How does an antibody grip a surface where acidic and basic side chains lie among aromatic rings and exposed backbone? Each polar group it buries gives up water and needs a suitable partner in return. The target here, a CinA C-terminal domain-containing protein from Campylobacterota, poses this problem across helices, strands and loops.

Target sequence: MKEIRKKTEQIIHTLTEKKQTITFAESCTGGRIAAEFTAVSGASNVLYGSAVTYSNEIKHQWLGVDNDVLEKFGAVSRECVSQMLDGIIKMANADYAIAISGIAGPTGDTELKPVGTVYIGIETPFGSEVYHCHFHGNREQVQEQSVVFAIEKLGDTINKSF

Starting antibody Fv: VH: EVHLLESGGNLVQPGGSLRLSCAASGFTGKIKSMSWVRQAPGKGLEWVSGVGRKQTGGDYADAVKGRFTITRDNSKNTLYLQMNSLRAEDTAIYYCAKEGLTVKEGLTVSWGQGTLVTVSS VL: DIQMTQSPSSLSASVGDRVTITCQASQDIGYNLAWYQQKPGKAPELRIYDSTVLATGVPSRFSGSGSGTDFTFTISSLQPEDIATYYCQQKDLTVWTFGPGTKVDIK

Modelled complex:
């Protein structure tokens, strides 16, 4: 959405002034969060790198997600996204991170996790959280809502100034 | 099994200071956050302060901002709450809580027994 | 910023009754809502997280539902050991906000 462009600009401005960096570990969004940031002039001040870890094996190899977590809880889980945050923060040596794993559809659902189930993790210097979301619509709409939620929630978190 | 033990609660006069400690042991899995939650006699639960998995910084309820400081020492597995400029309305049982994620149990929250702080002239 | 309300503030019910408690958030919090049980003189204990997920070891008579702003906690068949005050709680990053609590007694 166009509204998140303004939110992204504000985030980049704030992080640039604070000399802080951000990174991303994306799965179902396929790099869309990083793309939203790079569409803004000055993104290189805060975004040095990110990863699209689409398969379980790459989540394990690149980000250190435990194979036991992937087996027991699956890639679309609070547990996996929490470990994706750990891995990408360490890998990029960043102050902030967003990690996303979810089921954009039209397939990939399980009995307990319908299409539209997305876990979105946010890490800050002061704390972290994983949000359990259920977005509606087709594959692209689920991906877009995931990006919007992540950017809006990050912006709200930064503005609270803990 | 995770065990949390609070200490440092006492009777103090208004304007005084106290330092609460919460010793944690028996970890399984990753520590997501640690928090202080208080409960005045006959009242509900009130979140006071929290700190995430990174040890820097902390969040505070408006009622205590500027007077209380949360500190987390991972080498000792101990959470502290430095309480300055105490007021009568700070009288409460102060609980330590630890949020964690484990492969076996998923999300867990462990609580200590609480330590009583009484602020009275 | 986020206010939580609970209804009712107290209730009395008989053993075996279905008990329902509601919680309302001042803004959309998705599924990020927990329910705690606190027995007199004891620390709170987590019963439900992510709105619907039973914490480990919690009896199946407890359940939760809802998303967004409106949430429900249900005890399908009240037992004597369920006498407690129940709190909903949301978490926004490291900040926790508790509801005012609902006291549950046996008639």

All structures and changes in binding described here come from computational prediction, and none has been measured at the bench. Residues are numbered sequentially along each chain, and antibody residues are marked heavy or light. The starting design is the first lead, and each round is built on and compared with the current lead.

Q: Round 1 makes the replacement light D50S in CDR-L2. What happens?

A: The modelled interaction gets much weaker. Light Asp50 forms a salt bridge with target Arg78, and with serine the antibody can no longer be placed reliably. A neutral hydroxyl is a poor substitute for a carboxylate beside arginine, so the lost charge pair is the likely cause. The lead keeps its aspartate.

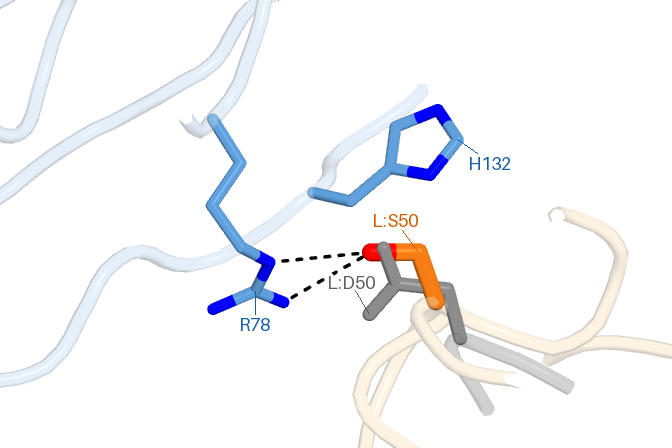
Light D50S near target Arg78 and His132, with the old side chain gray, the new one orange and target residues blue. Here and below, any dashes link polar atoms that lie close in one sampled model; some don't hold up in repeat predictions, and the text doesn't count them.

Q: Round 2 combines heavy T56E in CDR-H2 with light Y31T in CDR-L1. How does the pair fare?

A: The calculation disfavors it. Heavy Thr56 only grazes target Phe126, while light Tyr31 rests against target His132 and His134. The variant adds a charge and removes a ring, but its binding arrangement is too uncertain to show which matters. Neither replacement is kept.

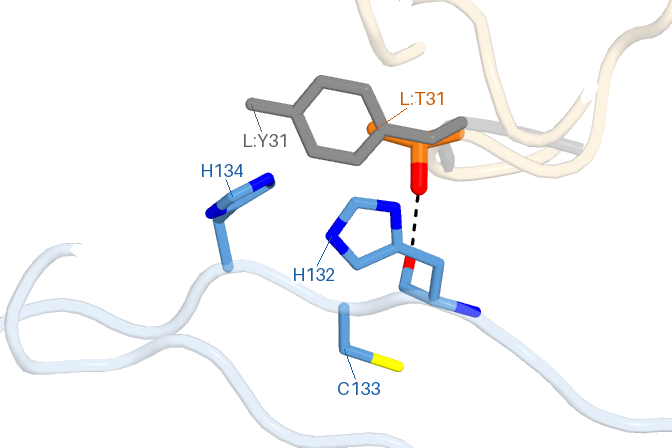
Light Y31T beside target His132, Cys133 and His134.

Q: What does light N32Y, in CDR-L1, do in round 3?

A: It weakens the modelled interaction sharply and is dropped. Light Asn32 lies against target Tyr131 and hydrogen-bonds to the backbone of target His132. Tyrosine yields no dependable model of the complex. Plausibly, a large ring cannot reproduce the fit of a small amide along this strand.

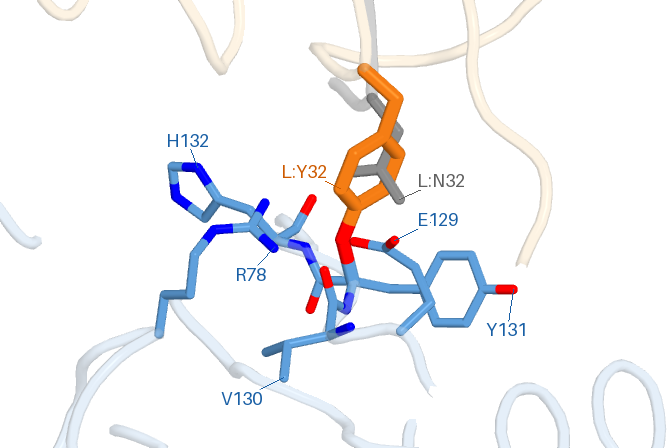
Light N32Y among target Arg78, Glu129, Val130, Tyr131 and His132.

Q: Round 4 tries light Y31T alone. What follows?

A: Predicted binding falls steeply, so the lead stands. The ring that meets target His132 and His134 is gone, and the docking is again uncertain. This replacement could account for round 2 by itself, though it leaves open whether the trouble is losing tyrosine or introducing the branched threonine.

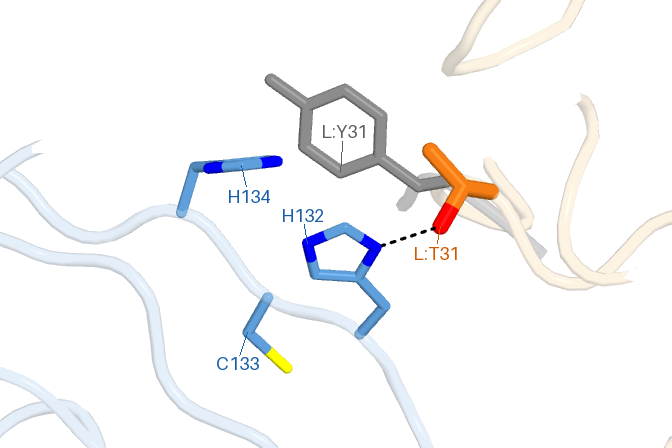
Light Y31T with target His132, Cys133 and His134.

Q: In round 5, how does heavy R53G in CDR-H2 compare?

A: The modelled interaction is essentially unchanged. Heavy Arg53 makes salt bridges with target Asp86 and Glu123, whereas glycine just brushes target Phe126 and Gly127. However, heavy Lys30 now contacts target Asp86, and heavy Lys54 pairs with target Glu123. These lysines appear to cover for the arginine. The lead stays as it is.

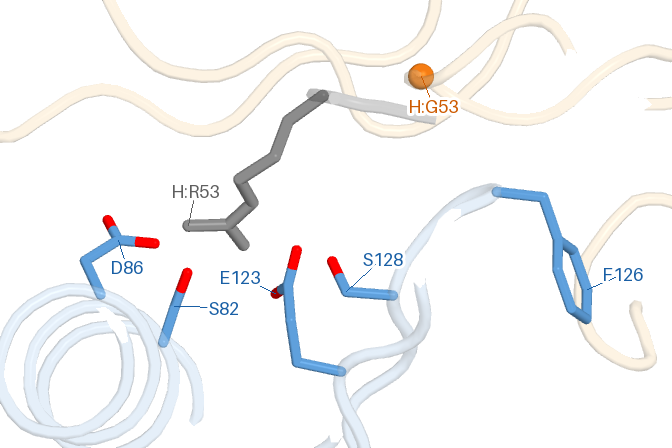
Heavy R53G near target Ser82, Asp86, Glu123, Phe126 and Ser128.

Q: Round 6 tests light N32D. What is the result?

A: The modelled interaction gets weaker, and the replacement is set aside. Aspartate is about the size of asparagine, but its side chain cannot donate a hydrogen bond to the backbone of target His132, and it brings negative charge near target Glu129. Either could matter, although no trustworthy structure emerges to confirm it.

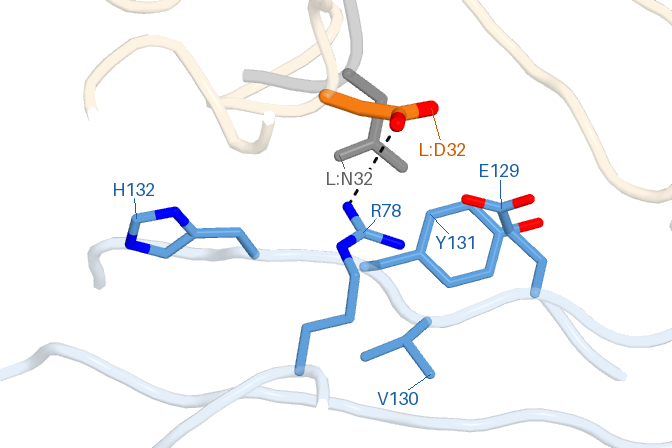
Light N32D among target Arg78, Glu129, Val130, Tyr131 and His132.

Q: Round 7 pairs light D92E with light L93F in CDR-L3. What comes of it?

A: The calculation strongly favors the pair, and it becomes the current lead. Like the aspartate before it, light Glu92 hydrogen-bonds to target Tyr131, but it also lies against that ring and switches its salt bridge from target Lys160 to Lys153. Light Phe93 retains leucine's contacts with target Gly127, Ser128, Glu129 and Thr157, reaches target Ile122, and adds a backbone hydrogen bond to target Glu129.

Elsewhere, heavy Lys30 meets target Asp86, while light Asn32 and Lys91 lose some packing. The larger side chains probably fill this surface better, but their contributions cannot be separated.

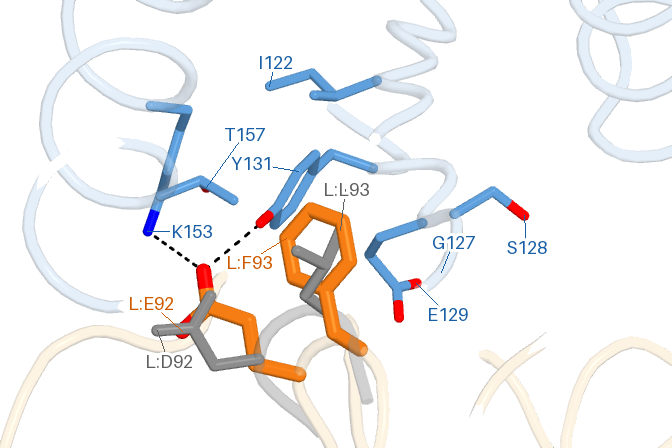
Light L93F and D92E with target Ile122, Gly127, Ser128, Glu129, Tyr131, Lys153 and Thr157.

Q: What is the effect of heavy L107Y in CDR-H3, in round 8?

A: The modelled interaction gets stronger, and the tyrosine joins the lead. Heavy Leu107 scarcely reaches target Arg78 and Glu79. Tyrosine settles against the arginine and makes a backbone hydrogen bond to the glutamate, while heavy Lys32 gains a salt bridge with target Asp86. An aromatic face suits arginine's flat, charged end, which may explain part of the gain.

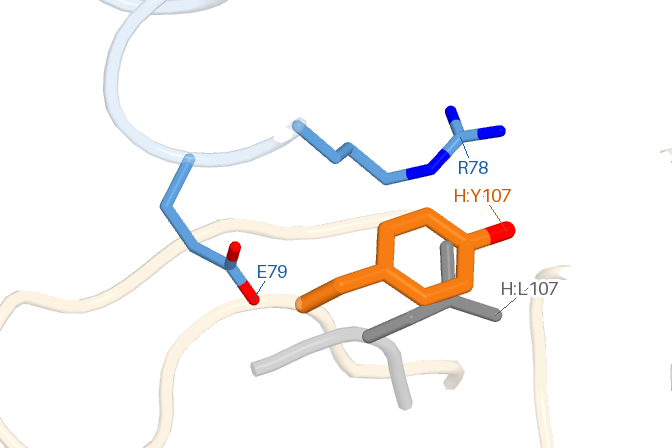
Heavy L107Y beside target Arg78 and Glu79.

Q: Round 9 introduces light K91G in CDR-L3. Where does that leave the design?

A: About level in the calculation, so the lysine stays. Light Lys91 pairs with target Glu129 but also sits near the like charge of target Arg78. Glycine removes both the attraction and the repulsion, which may cancel. Nearby, light Asp50 gains a backbone hydrogen bond to target His132, and light Phe93 slips away from target Ile122.

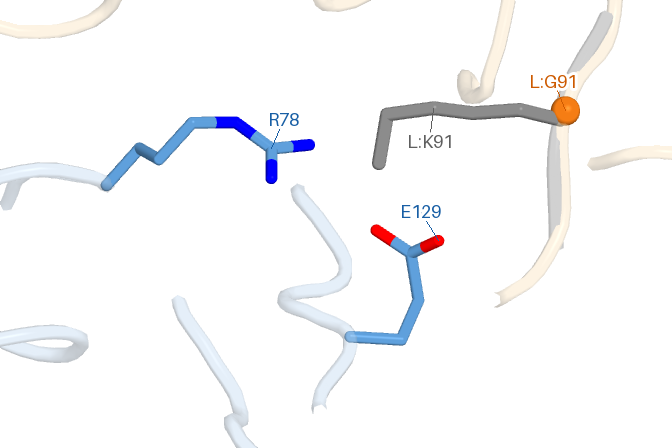
Light K91G with target Arg78 and Glu129.

Q: How does heavy G106S, in CDR-H3, perform in round 10?

A: It is disfavored by the calculation and discarded. Neither residue does much more than skim target Phe73, but the neighbors shift. Heavy Val103 loses its contacts with target Asp66, Asp68 and Val69, and heavy Glu105 moves against target Val69 and the like-charged Asp66. Glycine probably allows a loop shape that presents valine to this patch and holds the acid away.

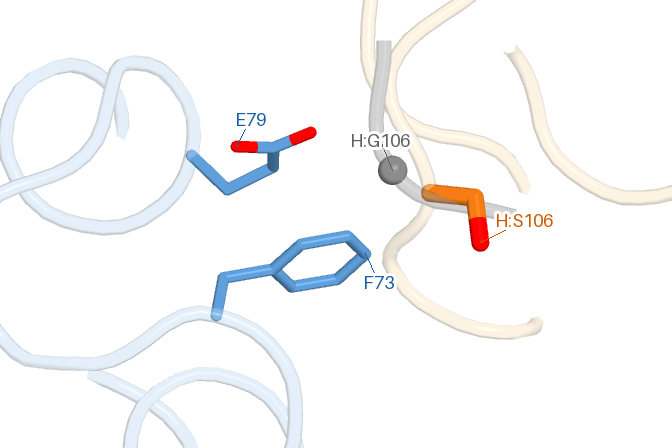
Heavy G106S near target Phe73 and Glu79.

Q: Round 11 joins heavy K54D in CDR-H2 to light Y49L in the framework. What is the outcome?

A: Predicted binding hardly moves, and the lead is retained. Heavy Lys54 lies along target Pro125 and Phe126, with a backbone hydrogen bond to the proline. Light Tyr49 leans on target Arg78 and hydrogen-bonds to target Glu79. Both new residues make only faint contact, so the contacts do not explain the even result.

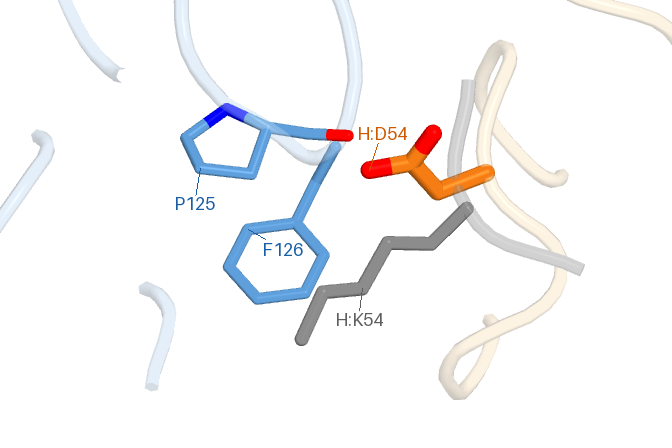
Heavy K54D beside target Pro125 and Phe126.

Q: What happens with light N32H in round 12?

A: The modelled interaction weakens, and histidine is not adopted. In this lead light Asn32 touches the target only lightly, whereas histidine hydrogen-bonds to target Glu129 and presses against it and Tyr131. Heavy Glu99 also ends up near target Glu129, a repulsion that may outweigh the new contacts. Taken with tyrosine and aspartate, this suggests the position suits a small, neutral amide.

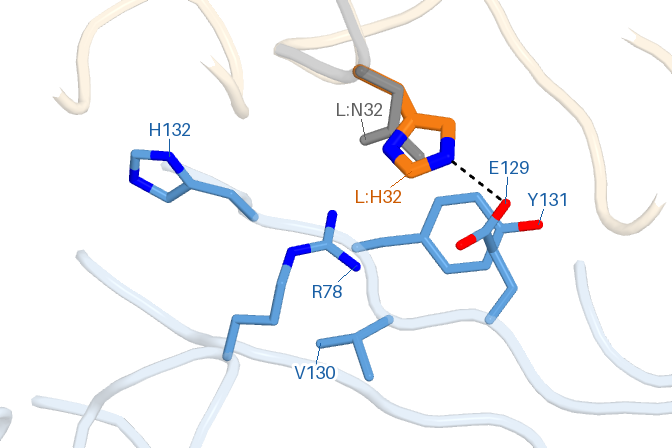
Light N32H among target Arg78, Glu129, Val130, Tyr131 and His132.

Q: Round 13 makes light Y49F on its own. How does it compare?

A: Predicted binding declines, so tyrosine remains. Without the hydroxyl, the hydrogen bond to target Glu79 disappears and the ring only glances off target Arg78. The hydroxyl may anchor the ring. Yet leucine also lacks it and brought no net loss in round 11, so either heavy K54D compensated there or the hydroxyl is only part of the explanation.

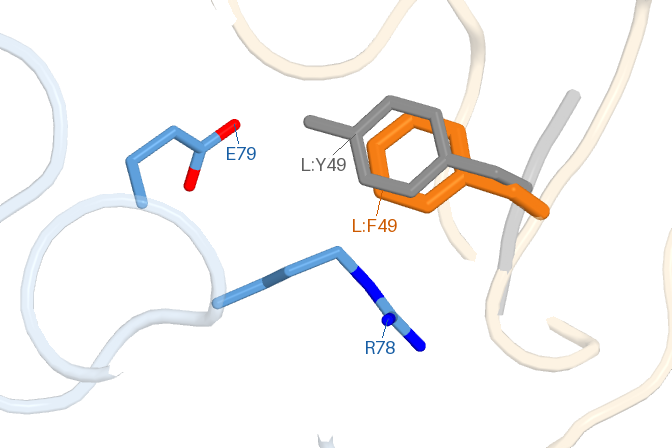
Light Y49F beside target Arg78 and Glu79.

Q: In round 14, what does heavy R53S do?

A: It makes no appreciable difference to the modelled interaction and is not carried forward. The salt bridge to target Glu123 is lost, and heavy Ser53 makes a backbone-to-backbone hydrogen bond with target Phe126. As with glycine in round 5, the arginine side chain looks dispensable.

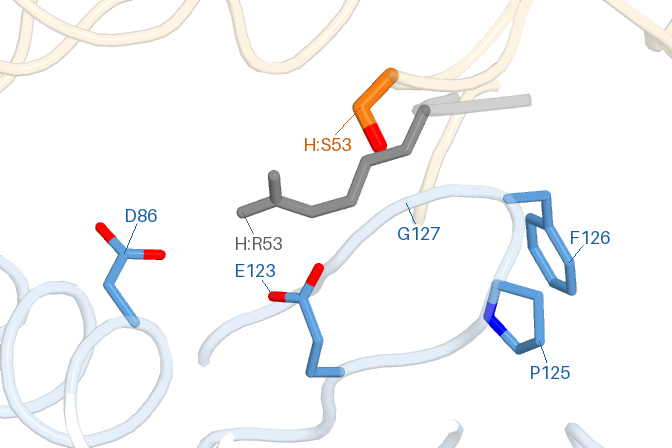
Heavy R53S near target Asp86, Glu123, Pro125, Phe126 and Gly127.

Q: Round 15 tries light Y31G. What is the result?

A: The calculation favors it, making this the current lead. Light Tyr31 rests on target His132, whereas glycine hydrogen-bonds to that residue, including backbone to backbone. Heavy Lys30 gains salt bridges with target Asp86 and Glu123, and heavy Arg53 bonds to the backbone of target Phe126. Heavy Lys32 gives up target Asp86, and light Phe93 loses target Ile122.

Glycine probably lets the loop approach the strand closely. Threonine, tested in the starting design, may offer neither that approach nor tyrosine's broad contact.

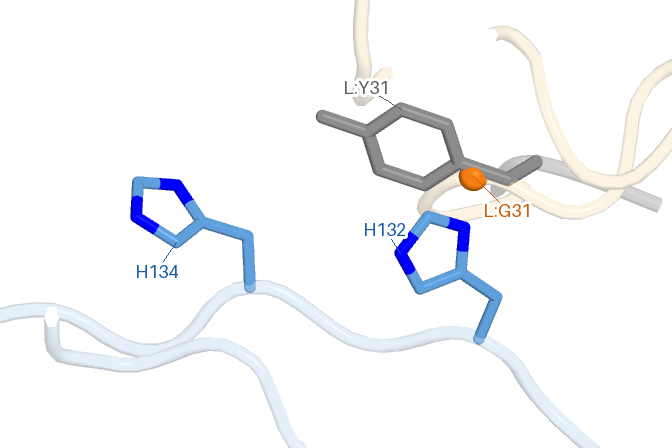
Light Y31G beside target His132 and His134.

Q: Round 16 combines heavy E105G in CDR-H3 with light Y49R. How do they fare?

A: The modelled interaction becomes far weaker, and both are rejected. Heavy position 105 has little target contact either way. Light Arg49 forms a salt bridge with target Glu79, but replaces tyrosine's packing with a positive charge beside target Arg78. Heavy Lys54, Leu101 and Val103 lose contact with target Pro125, Glu79 and Asp66, respectively. Repulsion, a loosened CDR-H3 or both could be responsible.

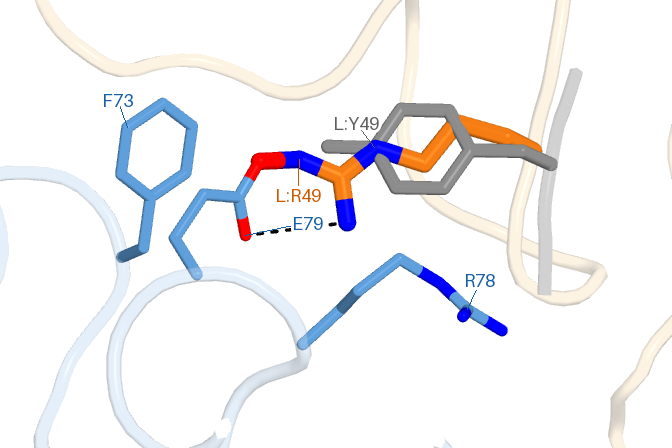
Light Y49R near target Phe73, Arg78 and Glu79.

The best design overall is the lead from round 15, carrying heavy L107Y and light Y31G, D92E and L93F. Its interface is modelled with confidence, and its predicted binding is much stronger than at the start.

Final design: VH: EVHLLESGGNLVQPGGSLRLSCAASGFTGKIKSMSWVRQAPGKGLEWVSGVGRKQTGGDYADAVKGRFTITRDNSKNTLYLQMNSLRAEDTAIYYCAKEGLTVKEGYTVSWGQGTLVTVSS VL: DIQMTQSPSSLSASVGDRVTITCQASQDIGGNLAWYQQKPGKAPELRIYDSTVLATGVPSRFSGSGSGTDFTFTISSLQPEDIATYYCQQKEFTVWTFGPGTKVDIK

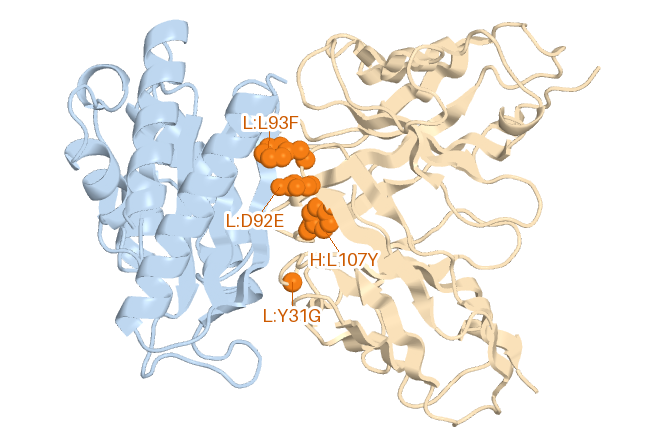
The final complex, with the target pale blue, the antibody pale orange and side chains that differ from the start as orange spheres.

Q: What does this target want from a binder?

A: Around target Arg78 and Glu79, the predictions favor an acid at light 50 and tyrosines at light 49 and heavy 107. Along the target strand from Glu129 to His132, they favor glycine at light 31 and asparagine at light 32, both bonding to the backbone. They also favor, as a pair, glutamate at light 92 reaching target Tyr131 and Lys153, and phenylalanine at light 93 covering target Gly127 to Glu129 and Thr157. Glycine at heavy 106 seems to keep heavy Val103 against target Asp66, Asp68 and Val69.

The salt bridges from heavy 53 and light 91 appear individually expendable. The predictions argue against serine at light 50 or heavy 106, threonine at light 31, a ring or an acid at light 32, and phenylalanine at light 49. More tentatively, they warn against bringing new like charges close to target Arg78, Asp66 or Glu129.